Biochemist: The target is the VirK protein from Caballeronia glathei: MSCLCAAMPAQAAAQSISGYAQLESALTEGQDISVQVDLGRCTVADTGKPGPQLRGGTRIGTFLIPDNKYVAFTDVHPTLDAQNHPVTEYIRYQITPDGAVTVRTAFRSGSSDTATPRGVYNCAINQGIRLIPVNAR

The starting nanobody, numbered sequentially along its chain, is: QVQLVESGGGLVQPGGSLRLSCAASRSIANIFAMGWYRQAPGKERESVASHFRGGGTNYADSVKGRFTISRDNAKNTVYLQMNSLKPEDTAVYYCTTKKGLGNPDSWGQGTQVTVSS

Folding the sequences together gives this model.
């Protein structure tokens, strides 16, 4: 009998986007989408090994759907590098119709004209990346 | 480089079922994504189904609820179970691998599926 309560995790998928087509429709209909990131459920693109144990979140603000081929958006935020120098981190997300999500990270120091790549991760919708429509009001 | 060989295509009536198989030449356990694409005459290739390392799947809206992708790592084989087939499912179906960014890295030669009365 108590197993019914444990089955409730499957209910959470009713609020999360299940695939690319649903994401594209939600965005073109003007819905706000929250992004939950769990890099530990992704792989490092170079090595195929699991990503670091890092979870985070953002919202899709400005997005592009170039040539109707993929959805792209970027998160930009201040942080510290490994030597505790202040940097700006750029995180670019690209989501393709097959449901794959590429996460590219780079940082730029305040005095630099260029960004230094930091990591590239291969994720998927509902595997390292959850996309949740939110009530904008 | 992974070599991919599809089988199981053919002629089937509307409402029928087919199961496509894709045998890989080496282990698929660590491949980031295995997938099926299709190309109908006069149309561009489109993603039909994807199976990601870790168990995640993705489907085109036109096939959701009718098609199921699975992989058998012990047999190095990817399957596409196609139920409730419609004439618009007629296409050449390609098995693919994707190691990461961009387009698939390897493609099979394809298997024809024809849905007709």

Structural biologist: Every structure and binding outcome here comes from a computer prediction, not a measurement.

Biochemist: Does binding get worse or better with Gly54Gln/Leu101His in the nanobody?

Structural biologist: Worse, most likely, so the parent sequence stays. In CDR2, Gln54 hydrogen-bonds to target Cys42 and Gln127, whereas glycine only grazed Gln127. In CDR3, His101 hydrogen-bonds to target Thr102 and Arg104, which leucine packed against. But binder Ser50 stops packing on target Asp98, and binder Arg53 loses its bond to Gln127, perhaps offsetting the gains.

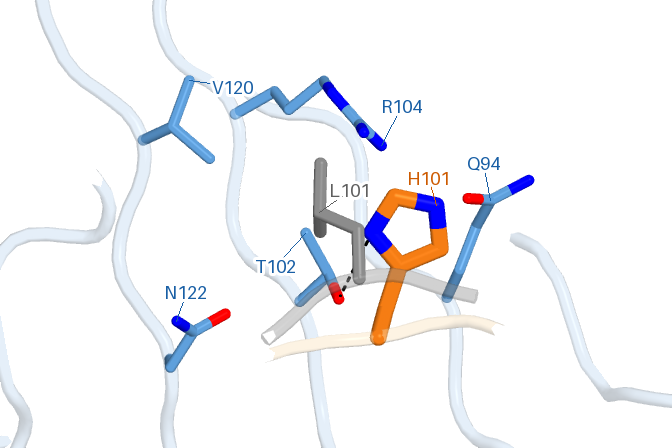
Leu101His near target Thr102 and Arg104, with the old side chain gray, the new one orange and target residues blue. Throughout, dashed lines are the polar contacts of just the one model drawn; the text goes by what most predictions agree on, which may be fewer bonds.

Biochemist: How does Phe52Trp/Arg53Leu/Asn58Arg affect recognition of the target?

Structural biologist: Predicted recognition suffers badly, and no reliable pose emerges. In the parent's CDR2, Phe52 lies against target Gly99, Ala100 and Ala124, while Arg53 and Asn58 hydrogen-bond to target backbone. Larger side chains at 52 and 58 may not fit.

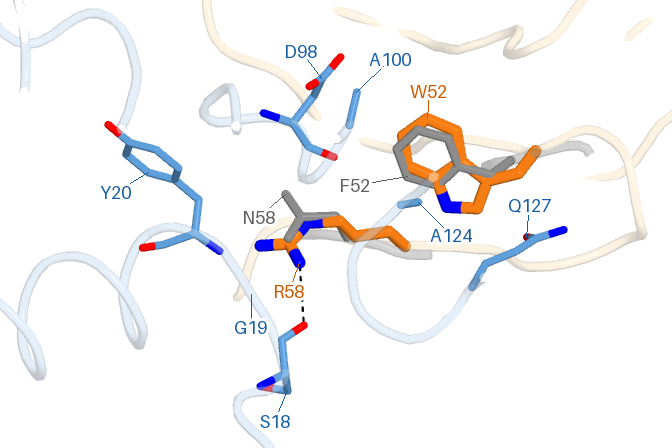
Asn58Arg and Phe52Trp near target Asp98, Ala100 and Ala124.

Biochemist: If I introduce Ser50Lys/Gly54Thr/Asn58Leu, does binding go down?

Structural biologist: Yes, it drops steeply in the prediction, leaving the pose uncertain. Binder Ser50 and Asn58 both hydrogen-bond to the backbone of target Asp98. Lysine is probably too long for that, and leucine's side chain cannot hydrogen-bond.

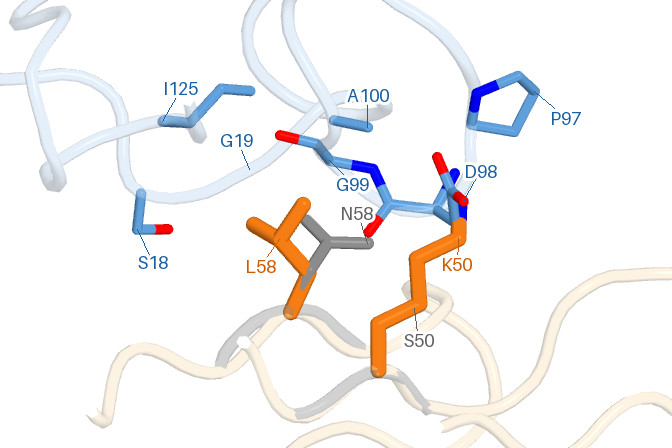
Asn58Leu and Ser50Lys laid onto the parent's pose, near target Pro97 and Asp98.

Biochemist: Is Asn30Gly/Gly54Gln/Gly56Ala expected to enhance or reduce affinity?

Structural biologist: It is expected to enhance it, and this becomes the parent sequence. Gln54 now bonds to the backbone of target Arg41, and both packs against and bonds to Gln127. Ala56 trades glycine's bond to Gln127 for packing on target Asn126. Position 30, in CDR1, makes no lasting contact either way. The added packing may help, though no change is tested alone.

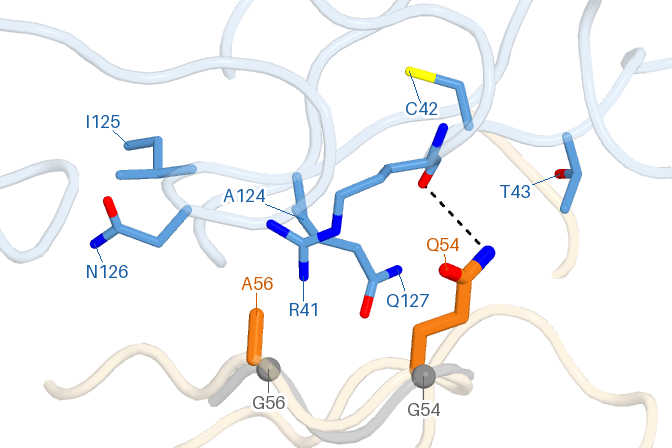
Gly54Gln and Gly56Ala near target Arg41, Asn126 and Gln127.

Biochemist: Would Phe32Arg/Gly55Ser/Asn58Asp hurt how this binder sticks?

Structural biologist: Yes, it's predicted to hurt severely, with no dependable pose. Phe32 in CDR1 covers target Ala100, Asn122 and Cys123, an uncharged patch that probably suits arginine poorly. Asp58 would also put negative charge beside target Asp98.

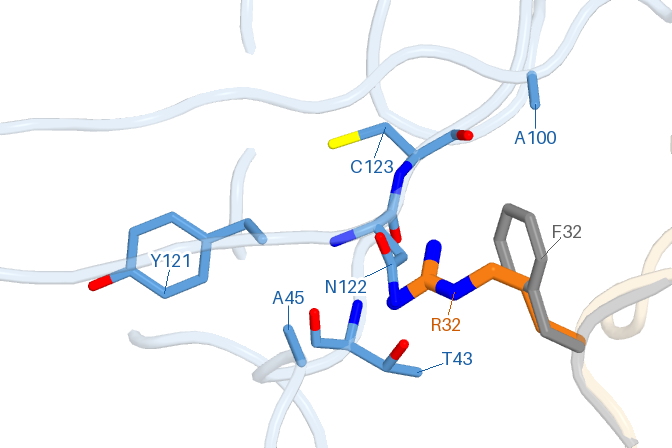
Phe32Arg laid onto the parent's pose, near target Ala100, Asn122 and Cys123.

Biochemist: Is binding better or worse with Asn58Thr/Leu101Ile?

Structural biologist: Much worse, most likely. Ile101 spreads its packing from target Thr102 to neighbours including Thr96 and Ala100. However, Thr58 bonds only to the backbone of target Asp98, giving up asparagine's bonds to Tyr20 and Pro97 and its packing. The extra nonpolar contact apparently cannot compensate.

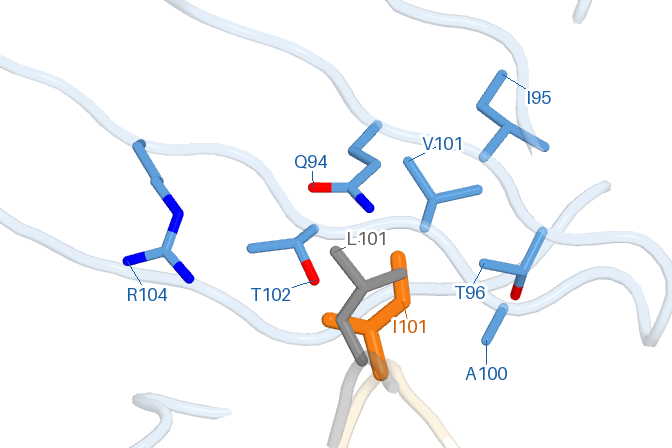
Leu101Ile near target Thr96, Ala100 and Thr102.

Biochemist: What does Gly100Asp/Leu101His do to recognition?

Structural biologist: Recognition improves in the model, and both changes carry forward. Glycine only brushed target Asn122, whereas Asp100 bonds to it and to the backbone of Asp46, and packs on Ala45. That seems to outweigh the like charge of Asp46. His101 keeps the packing on target Thr102 and adds a backbone bond to Asn122. Both His101 and Gln54 featured in the unfavorable first step, so context appears to matter.

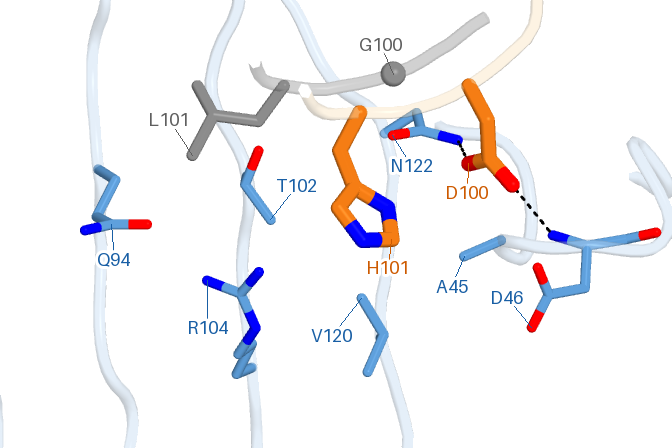
Leu101His and Gly100Asp near target Asp46, Thr102 and Asn122.

Biochemist: If I introduce Arg53Asn alone, does binding drop?

Structural biologist: No, predicted binding goes up, giving a new parent sequence. Arginine reached the backbone of target Gly48, while asparagine bonds to Gln127, which binder Gln54 already holds. A short, neutral amide plausibly suits this polar loop better than a long, flexible cation.

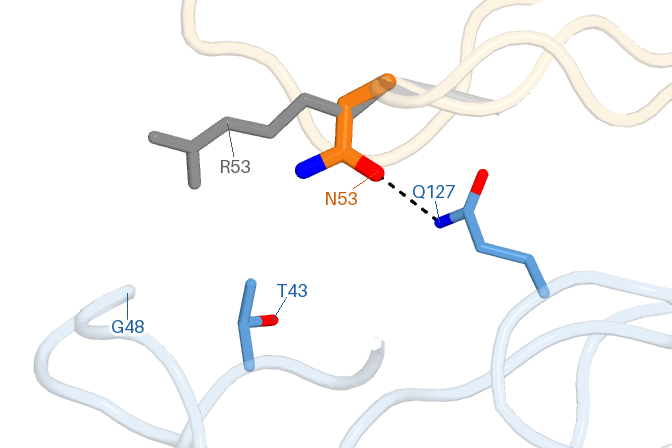
Arg53Asn near target Gly48 and Gln127.

Biochemist: Should Phe52Trp/Asn53Asp raise or lower affinity?

Structural biologist: It is expected to lower it greatly. Trp52 keeps phenylalanine's contacts and adds target Asp98, and Asp53 still bonds to Gln127, so local contacts don't explain it. Binder Asn58 switches backbone partners and Phe32 leaves target Cys123, hinting that the larger ring shifts the fit.

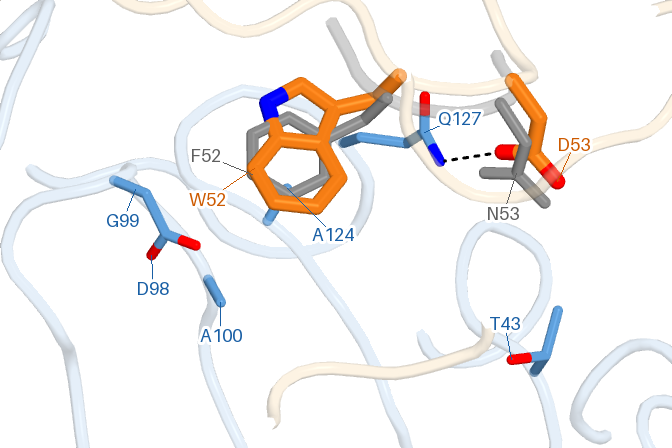
Phe52Trp and Asn53Asp near target Asp98, Ala124 and Gln127.

Biochemist: Would Thr57His/Asn58Trp/Lys99His hurt binding?

Structural biologist: Yes, it's predicted to hurt a lot. His99 gains a backbone bond to target Asn122, but His57 loses threonine's light touch on Ser18. Trp58 keeps the bond to target Pro97 and loses the one to Tyr20, while binder Ser50 loses its bond to Asp98. The bulky ring may push this region apart.

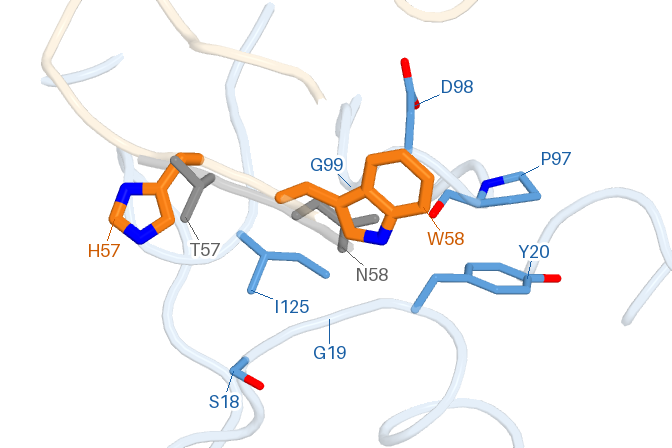
Asn58Trp and Thr57His near target Ser18, Tyr20 and Pro97.

Biochemist: Does Lys98Phe/His101Asn make binding worse or better?

Structural biologist: Far worse, most likely, and the binder finds no convincing placement. Binder Lys98 forms a salt bridge with target Asp98, which phenylalanine cannot do. Asn101 also removes the ring resting on target Thr102, so either could contribute.

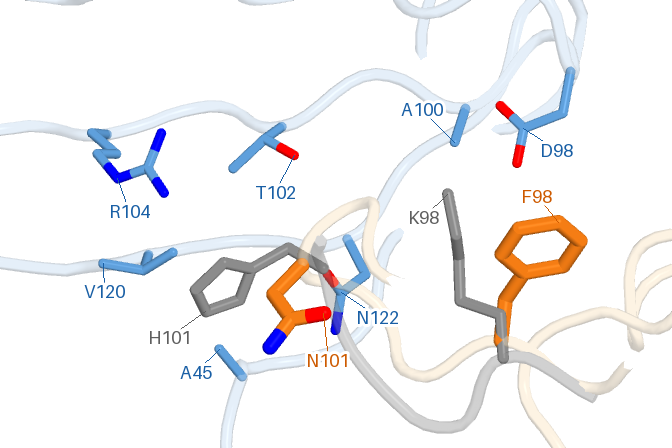
His101Asn and Lys98Phe laid onto the parent's pose, near target Asp98 and Thr102.

Biochemist: How is recognition affected by Ser50Lys/Asn53Ser/Asn58Trp?

Structural biologist: Modelled recognition suffers heavily, without a trustworthy pose. Both compact binder residues beside target Asp98 become bulky, and Ser53 may be too short to reach Gln127 as asparagine does.

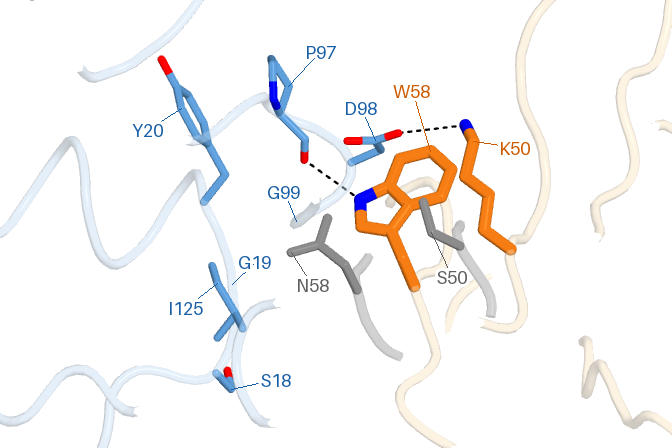
Asn58Trp and Ser50Lys near target Tyr20, Pro97 and Asp98.

Biochemist: With Ser50Lys/Phe52Val/Gly55Thr, does binding go down?

Structural biologist: Yes, it is predicted to fall sharply, and the pose is unresolved. Lysine again displaces serine from beside target Asp98, and valine probably cannot span Gly99, Ala100 and Ala124 as phenylalanine does. Binder Gly55 only skims target Gln127, so threonine's part is unclear.

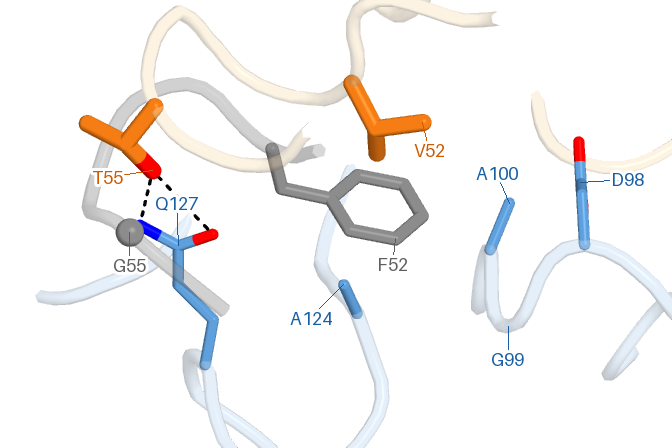
Phe52Val and Gly55Thr near target Ala100, Ala124 and Gln127.

Biochemist: Is Phe52Leu/Gln54Arg likely to be affinity-enhancing or affinity-reducing?

Structural biologist: It is expected to be strongly reducing, with no clear binding arrangement. Leucine is hydrophobic but lacks the flat face of Phe52. Gln54 packs on target Arg41, so arginine there could bring two positive charges together.

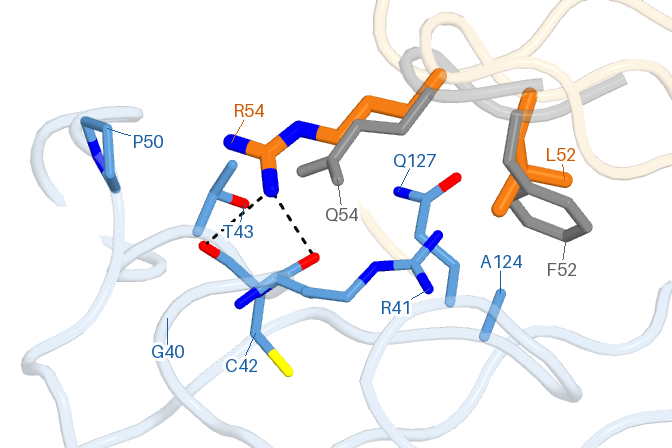
Gln54Arg and Phe52Leu near target Arg41, Ala124 and Gln127.

Biochemist: Would Ser50Asn/Asn53Asp/Asn58Asp weaken the binder's hold?

Structural biologist: Yes, greatly, according to the prediction, and no firm pose remains. Binder Asn58 hydrogen-bonds to the backbone of target Tyr20 and Pro97. Aspartate lacks its amide donor and may repel target Asp98, while Asn50 could crowd serine's place.

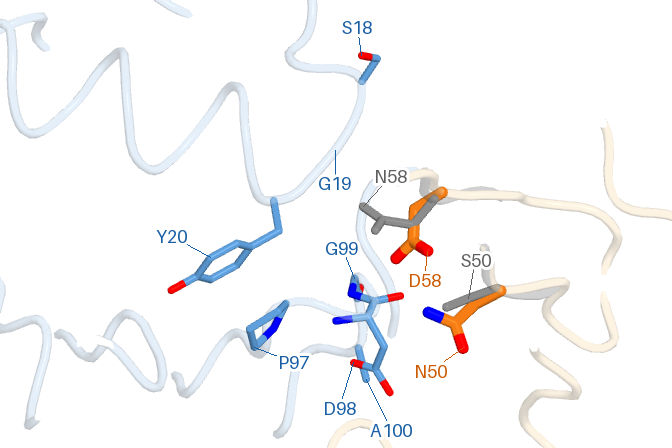
Asn58Asp and Ser50Asn laid onto the parent's pose, near target Tyr20, Pro97 and Asp98.

Biochemist: Is binding worse or better with Phe32Ile/Ser50Tyr/Phe52Leu?

Structural biologist: Much worse, most likely, again without a credible pose. The binder loses both aromatic rings around target Ala100, and tyrosine is probably too large for serine's spot against Asp98.

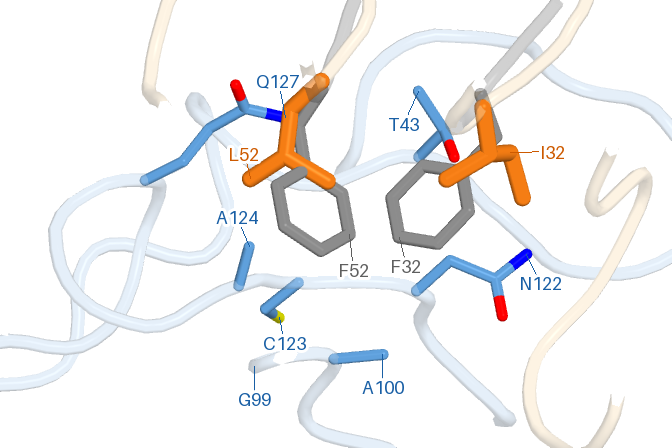
Phe32Ile and Phe52Leu laid onto the parent's pose, near target Ala100, Cys123 and Ala124.

Biochemist: Which design is best overall?

Structural biologist: The one carrying Asn30Gly/Arg53Asn/Gly54Gln/Gly56Ala/Gly100Asp/Leu101His, which has a confidently modelled interface and is predicted to bind far better than the start: QVQLVESGGGLVQPGGSLRLSCAASRSIAGIFAMGWYRQAPGKERESVASHFNQGATNYADSVKGRFTISRDNAKNTVYLQMNSLKPEDTAVYYCTTKKDHGNPDSWGQGTQVTVSS

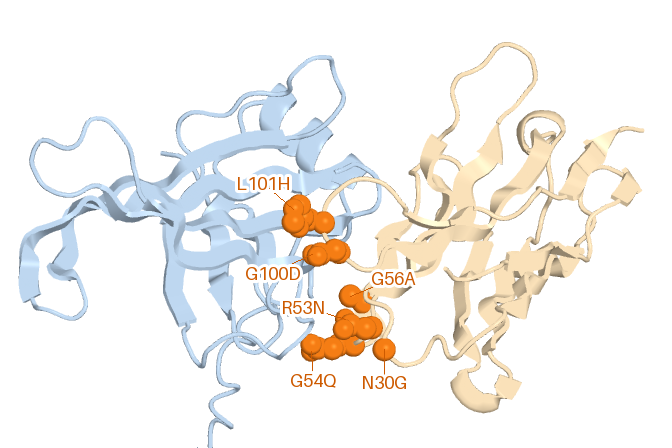
The whole final complex, with the target pale blue, the binder pale orange and side chains that differ from the start as orange spheres.

Biochemist: What does this target want from a binder?

Structural biologist: The predictions favor keeping a core of binder residues: Phe32 and Phe52 over the small side chains around target Ala100, compact Ser50 and Asn58 bonding to target backbone, and Lys98 pairing with target Asp98. Every variant altering these fares far worse, though always with several changes at once.

The predicted gains come around that core, from neutral amides at binder positions 53 and 54 facing target Gln127 and Arg41, and from Asp100 with His101 facing target Asn122 and Thr102. Only Arg53Asn is shown to help on its own. The predictions argue against bulk at 50, replacing either phenylalanine, losing the salt bridge or swapping the amide at 58, even when new contacts appear elsewhere.